Nanobody variants against a streptococcal bacteriocin immunity protein

Target, the bacteriocin immunity protein from Streptococcus: MVSKLKSELKTELMTVLSDCQVKKTSDLHSLFAKYSATLEEAKSEREVITIAAQLSQSLSIYLMGHRYEAPKSVVDFGVWLSKYPSLKRGQLAPLLMLAQSLAGPL

Starting nanobody, numbered sequentially rather than by an antibody scheme: QLQLVESGGGLVQAGGSMRLSCAASGFIGNGADGWHRQAPGKQRELVAKIYGGSISYDDSVKGRFTISRDNTKNTVYLQMNSLKVEDTAVYYCAARDVDDGWVYNYWGQGTQVTVSS

The predicted pose of the binder on its target:
Amino acid sequence: MVSKLKSELKTELMTVLSDCQVKKTSDLHSLFAKYSATLEEAKSEREVITIAAQLSQSLSIYLMGHRYEAPKSVVDFGVWLSKYPSLKRGQLAPLLMLAQSLAGPL
Amino acid sequence: QLQLVESGGGLVQAGGSMRLSCAASGFIGNGADGWHRQAPGKQRELVAKIYGGSISYDDSVKGRFTISRDNTKNTVYLQMNSLKVEDTAVYYCAARDVDDGWVYNYWGQGTQVTVSS
Repeated sequence: MVSKLKSELKTELMTVLSDCQVKKTSDLHSLFAKYSATLEEAKSEREVITIAAQLSQSLSIYLMGHRYEAPKSVVDFGVWLSKYPSLKRGQLAPLLMLAQSLAGPL
Repeated sequence: QLQLVESGGGLVQAGGSMRLSCAASGFIGNGADGWHRQAPGKQRELVAKIYGGSISYDDSVKGRFTISRDNTKNTVYLQMNSLKVEDTAVYYCAARDVDDGWVYNYWGQGTQVTVSS
């Protein structure tokens, strides 16, 4: 049974993976492709939330290591992910706040 | 070419106030969208960000510092009140631009703020 959270995350991941600038950036494409594949196997809302938290951490590390420069689709994804409701439940908030503080839209 | 010019820094007594300005030129749209600082021996840290109508502050400055934007002058401000010695740092404004599908970050040269007790 696919939750609304799983469906939303899947849609956002597909948008990033379709971006030509992401496709040209192999480490960034591999990062998102890994989490897309992991999400396909998720069977519970708890698993989806865990995947989102792990992706947020991996993306935060990537951005810090790359001067917070990335394809616009990746920055927009980071902004969207920072608003993901279940990630505000304590232990993941510091990682999301760092990523959101440095990732902005046009 | 894209440029960010900070001004307003200097020496101030603890408890005092100071206003920093960041004028942007060559940017399409908003220009600067945040302030960072780097104290001696520390890493550069986010101080305040203004983005898409949202404002956020580092906990250490919340209630004392206010970020604002004047779109008619393409300028972002940081009003710093109740200054503490711990606020001594080089303050940098930051901006973003999009080029060929990539987001790039730009920094000013920085302005020194020194708070004496």

All structures and effects on binding here are computed predictions, not measurements.

1. One would expect the I55->T + Y104->R variant to bind far more tightly than the starting design, which serves as the first template. In CDR3, Y104 only rests against target E69, whereas R104 keeps that contact and adds a salt bridge. Binder R96 also gains packing and a hydrogen bond to the backbone of target Y68, while binder N105 loses its bond to that backbone and binder Y51 leaves target P105. Position 55 in CDR2 makes no steady contact either way, so the charge pair is the likelier cause, though neither mutation is tested alone. This variant becomes the template.

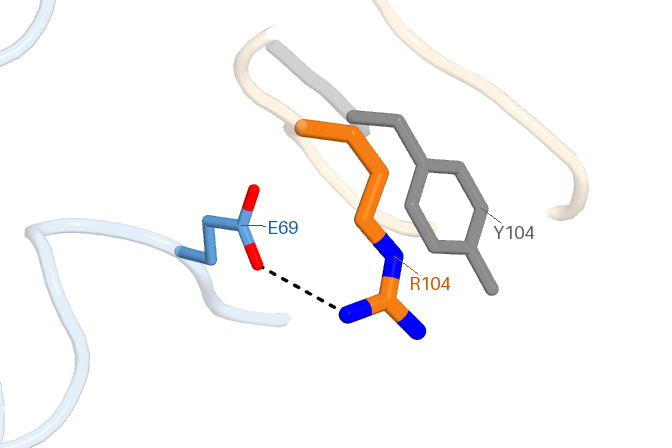
Y104->R beside target E69, with the old side chain in gray, the new one in orange and the target in blue. In every panel, a dashed line is a polar contact in that particular model; the text counts only contacts that most of the models share.

2. The binder is modified through A32->I in CDR1, and its predicted affinity falls. The small alanine lies against target A103, but isoleucine finds no lasting contact. The pose shifts, and binder R96 loses its packing with target Y68. The branched side chain may be too bulky for this spot, and the template keeps A32.

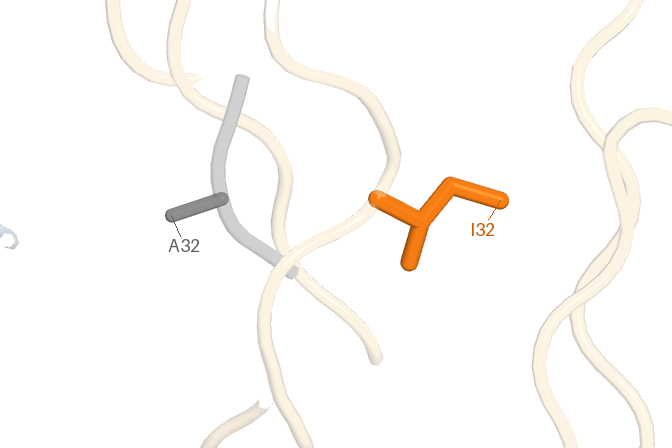
A32->I, with the old binder laid onto the new pose and no target residue near enough to draw.

3. Scored against the template, the R96->F + V103->Q variant is predicted to bind far worse. Both sites are in CDR3. F96 still meets target L102 but gives up arginine's packing and hydrogen bond at target Y68. Q103 keeps the backbone pairing with target A70 and the contact with V75, and trades packing against target K72 for a hydrogen bond to the L102 backbone. The pose shifts, and either mutation could be responsible.

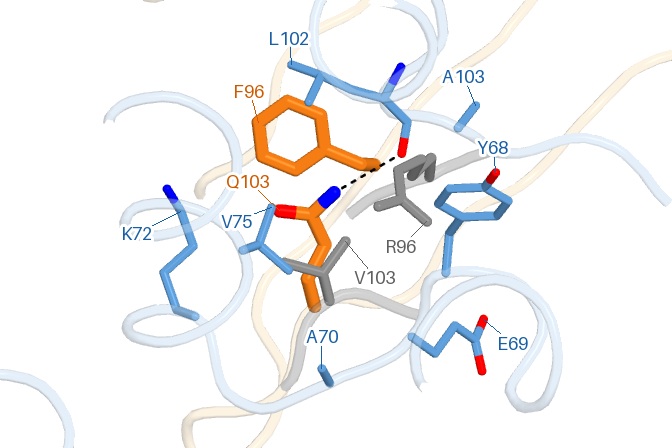
R96->F + V103->Q among target Y68, A70, K72, V75 and L102.

4. All told, the D33->I variant is predicted to bind more strongly. This CDR1 residue grazes target A103 as aspartate and target L102 as isoleucine, so the contacts do little to explain the gain. Removing a charge beside a nonpolar stretch of the target may help. I33 is carried into the template.

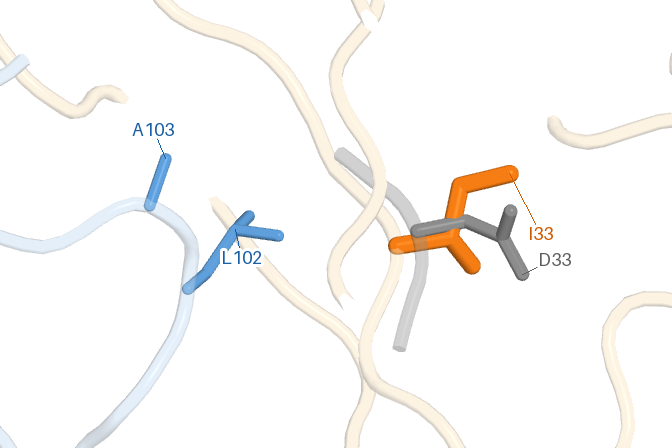
D33->I near target L102 and A103.

5. One would expect G101->F + N105->A, both in CDR3, to bind far more weakly than the template. Binder G101 pairs its backbone with that of target K72. Binder N105 hydrogen-bonds to the backbone of target R67, bonds through its own backbone to target E69 and lies against target A103. The variant cannot be placed reliably on the target, so its contacts are unknown and the two effects cannot be separated.

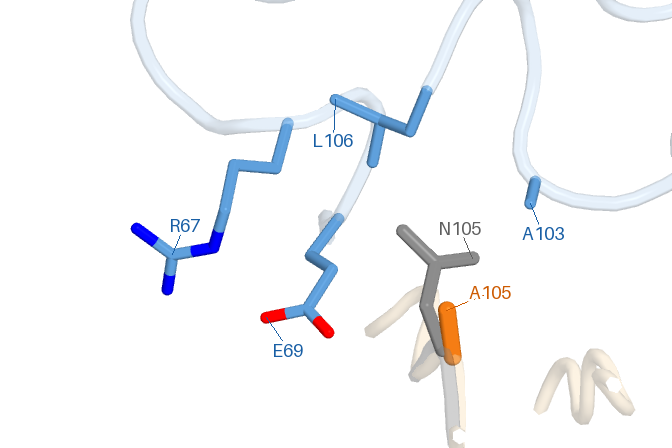
N105->A laid onto the earlier design's pose, with target R67, E69, A103 and L106.

6. With N105->D as the only modification, predicted affinity falls steeply. Aspartate is nearly the shape of asparagine, but its side chain cannot donate a hydrogen bond to the target R67 backbone, and it brings a negative charge near target E69. Either could explain why no dependable binding geometry emerges. The template keeps N105.

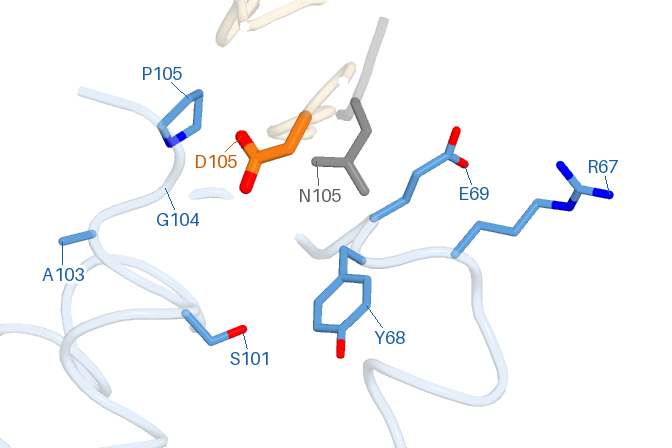
N105->D with target R67, Y68, E69 and A103 among the surrounding residues.

7. The I33->M + N105->T variant is scored against the template, and its computed binding is judged far worse. M33 loses the faint contact with target L102, and T105 only brushes target R67 and E69, without asparagine's hydrogen bonds. Binder R96 also lets go of target Y68, and binder K49 of the target Q100 backbone. Given variant 6, position 105 is the stronger suspect.

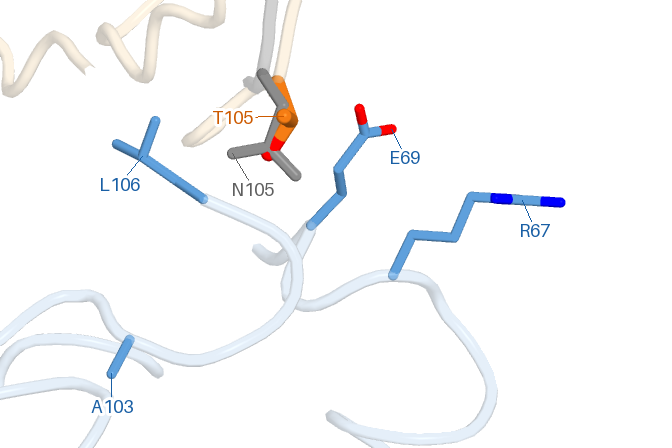
N105->T near target R67, E69, A103 and L106.

8. Overall, the W102->D variant binds far more weakly in the prediction. This CDR3 tryptophan hydrogen-bonds to target Q21 and spreads across target Q21, T25, E69, A70 and P71. A small, charged aspartate presumably cannot cover that surface and may be repelled by E69. The model finds no convincing placement for the variant.

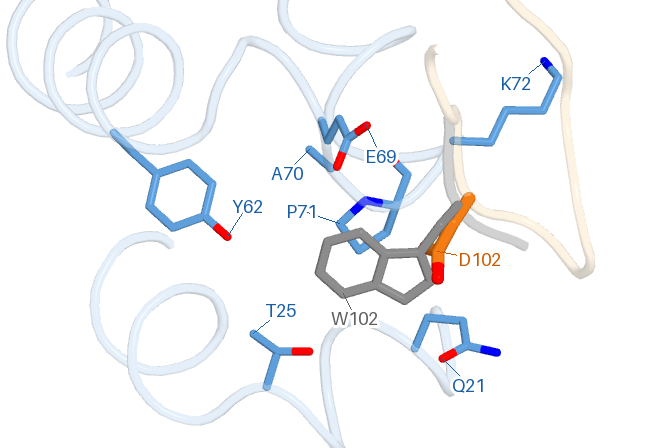
W102->D laid onto the earlier design's pose, with target Q21, T25, E69, A70 and P71.

9. One would expect the I33->L + G101->P variant to bind more weakly than the template. L33 skims target L102 much as isoleucine does. P101 keeps the backbone bond with target K72 and adds contact with target Q21, but the pose shifts, and binder K49 and R96 lose their bonds to the backbones of target Q100 and Y68. Proline may restrict a CDR3 conformation that glycine allows, although it is not tested alone. Neither mutation is kept from this variant.

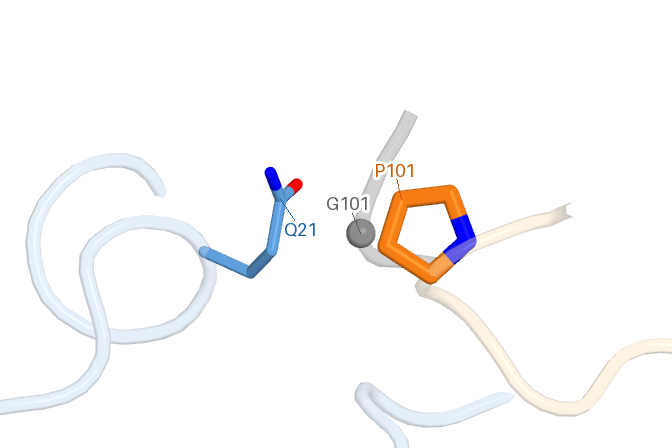
G101->P beside target Q21.

10. The binder is altered through W102->I + N105->T, and its modelled affinity drops sharply. The pair removes both the ring that covers the target patch around Q21 and P71 and the amide that likely bonds to the target R67 backbone. No trustworthy complex results, consistent with the single mutations at these CDR3 positions in variants 6 and 8.

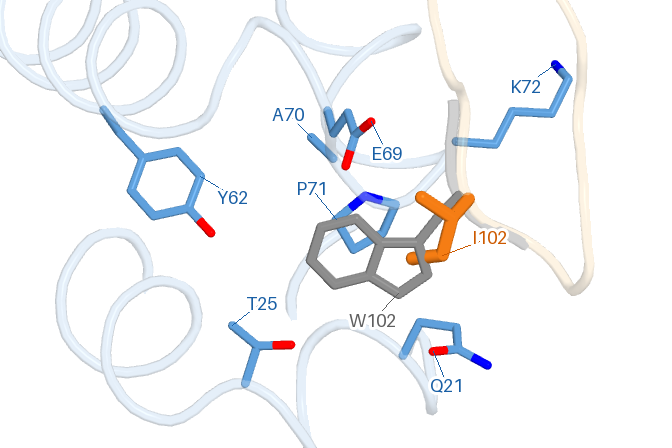
W102->I with target Q21, T25, E69, A70 and P71.

11. Set against the template, A95->M is judged far worse in predicted binding. At the start of CDR3, alanine and methionine alike make only glancing contact with target L102. The differences lie elsewhere: binder R96 loses its hold on target Y68, binder K49 moves its hydrogen bond from target Q100 to P105, and binder K49 and Y51 pick up target L106. The longer side chain may act indirectly, by unsettling its neighbour R96 and the target loop.

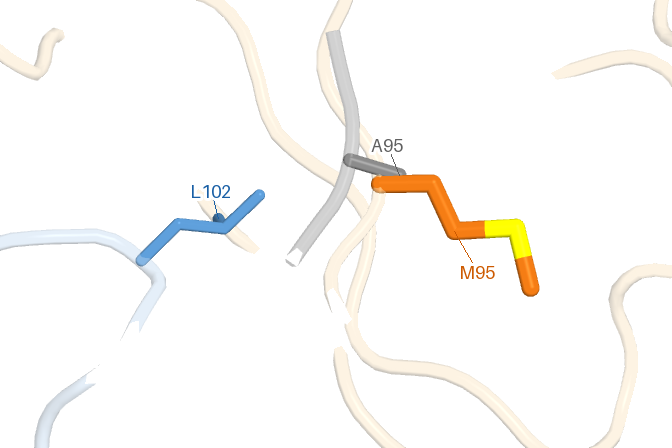
A95->M beside target L102.

12. All told, the R96->K variant is expected to bind far more weakly. Lysine keeps the charge and the packing with target L102 and A103, but it bonds to the backbone of target L102, A103 and G104 and leaves Y68. Binder R104 also loses its packing against target E69. Positive charge alone seems insufficient here; arginine's longer reach and flat guanidinium group may be what engage Y68.

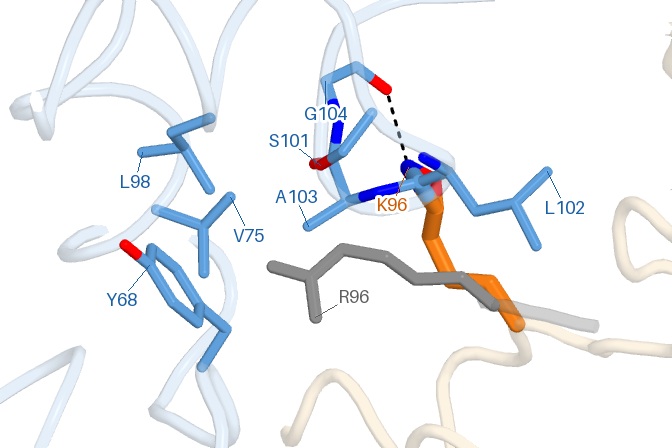
R96->K among target Y68, L102, A103 and G104.

13. One would expect R96->K + R104->S to bind far more weakly than the template. K96 again abandons target Y68 for the loop around target L102. The short, neutral S104 hardly reaches target E69, so the salt bridge is gone, and binder W102 also slips off target T25. Because R96->K alone already gives a large predicted loss, the cost of serine is unresolved.

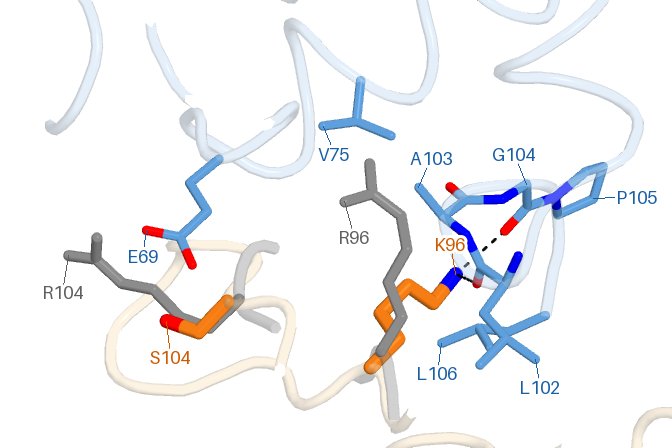
R96->K + R104->S with target E69, L102, A103, G104 and L106.

14. With the binder modified through I33->V + W102->I, computed affinity falls a long way. The variant settles into no reliable arrangement on the target. In the template, I33 has only a marginal contact with target L102, while W102 has a broad footprint and a hydrogen bond to target Q21. Isoleucine lacks both the flat ring and the donor, which makes the tryptophan the more plausible loss.

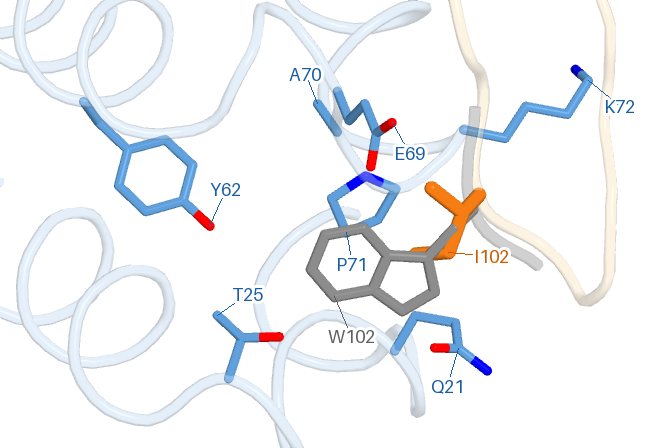
W102->I facing target Q21, T25, Y62 and P71.

15. The K49->S + G101->Q variant is scored against the template, and its predicted binding is far worse. K49 in CDR2 reaches the backbone of target Q100 and lies along target L102, and serine is probably too short for either. Glutamine may also disturb the CDR3 backbone where it pairs with target K72. The complex is too uncertain to tell these explanations apart.

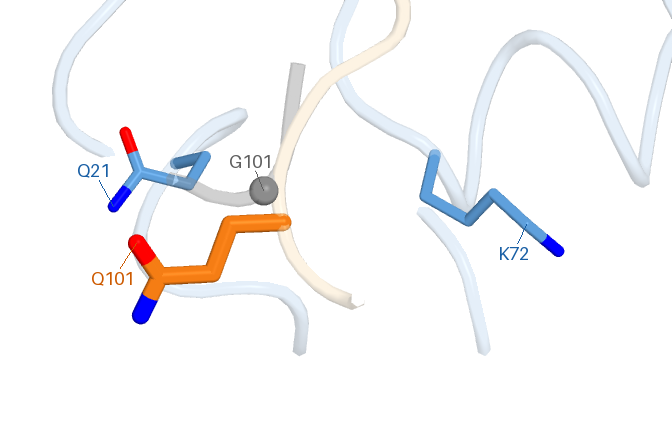
G101->Q near target Q21 and K72.

16. On balance, the I33->T + N105->Q variant is predicted to bind more weakly. Q105 keeps the bond from its own backbone to target E69, but the longer amide misses the target R67 backbone and rests on target L106 instead of A103. T33 just grazes L106. The pose shifts, and binder A32 and R96 both part from target L102. Side-chain length at 105 appears to matter, though T33 may share the cost.

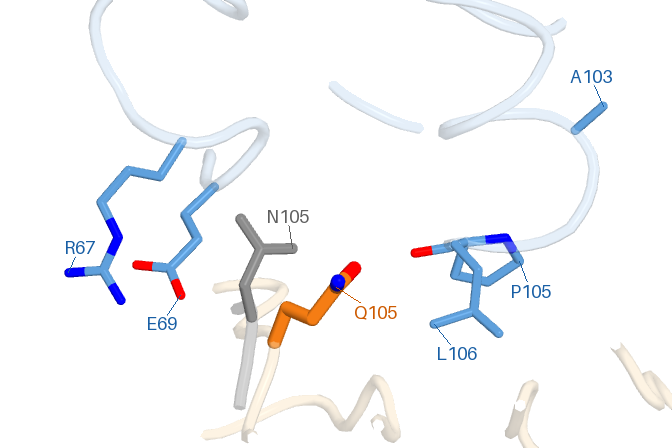
N105->Q with target R67, E69, A103, P105 and L106.

17. One would expect I33->L + G34->A, both in CDR1, to bind more tightly than the template. I33 and G34 only skim target L102. L33 remains peripheral, now near target L106, while A34 packs against that leucine. Binder framework residue H36 gains a hydrogen bond to the L106 backbone, binder A32 gains contact with target A103, and binder K49 switches from the backbone of target Q100 to G104, though binder W107 loses L106. The added methyl may help seat the end of the target chain, but its share is not isolated. Both mutations enter the template.

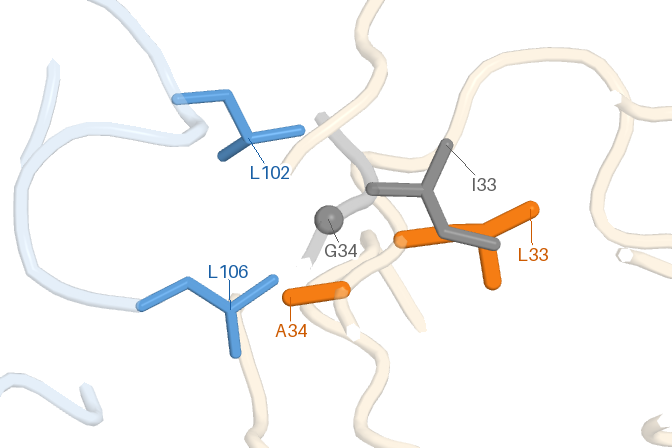
I33->L + G34->A beside target L102 and L106.

18. The binder is changed through R96->I + V103->N, and its predicted affinity falls steeply. In this template, R96 bonds to the backbones of target Y68 and L102 and packs against them as well as target P105 and L106. An isoleucine side chain cannot make such bonds, and N103 puts a polar group where valine meets target K72 and V75. No credible bound structure emerges, and both mutations may contribute.

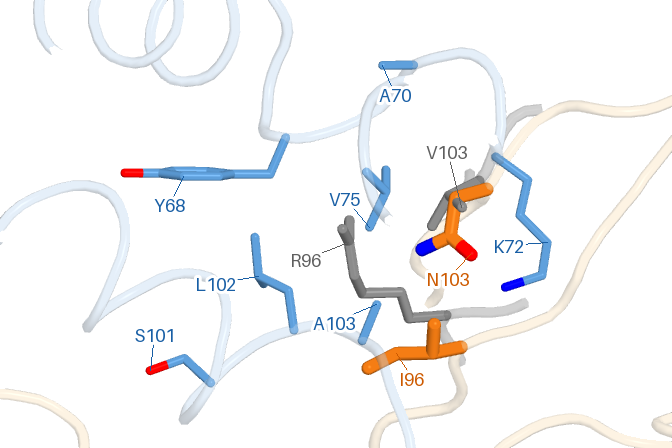
R96->I + V103->N among target Y68, A70, K72, V75 and L102.

19. Scored against the template, I28->S is judged about equivalent in predicted binding. Neither side chain at this CDR1 position stays in contact with the target, which probably explains the indifference. The template keeps I28.

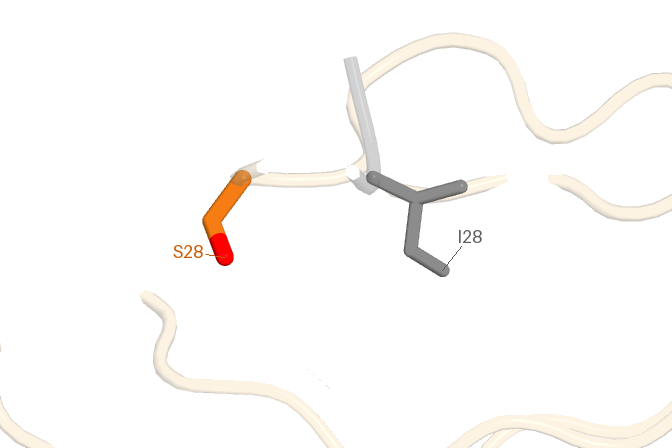
I28->S, with no target residue near enough to draw.

Variant 17 ranks highest in the series. It differs from the start by D33->L + G34->A + I55->T + Y104->R and is predicted to bind far better, with a confidently modelled interface.

Its sequence: QLQLVESGGGLVQAGGSMRLSCAASGFIGNGALAWHRQAPGKQRELVAKIYGGSTSYDDSVKGRFTISRDNTKNTVYLQMNSLKVEDTAVYYCAARDVDDGWVRNYWGQGTQVTVSS

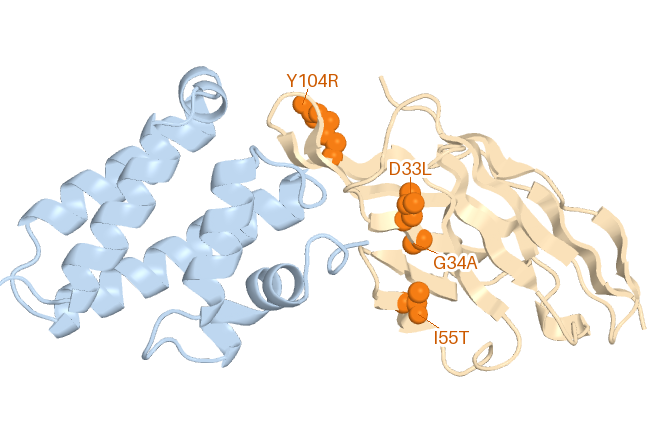
The whole final complex, with the target in pale blue, the binder in pale orange and the side chains that differ from the start as orange spheres.

The predictions favor a binder whose CDR3 grips the target stretch from R67 to K72, largely through its backbone. They favor arginine at binder position 96 to link target Y68 and L102, tryptophan at 102 to cover the patch around target Q21 and P71, and asparagine at 105 to bond to the target R67 backbone. Single mutations support each of these. Arginine at binder position 104 opposite target E69, glycine at 101, a nonpolar valine at 103 and a long lysine at 49 also appear preferred, though the evidence comes only from paired mutations.

Beside the target's terminal loop, L102 to L106, the predictions favor modest nonpolar side chains on the binder: alanine at 32 and 95, and either isoleucine at 33 or, better, leucine at 33 together with alanine at 34. They disfavor added bulk at 32 or 95, aspartate at 33, 102 or 105, and even conservative-looking swaps such as R96->K and N105->D, which keep charge or shape but change the hydrogen bonds a side chain can make.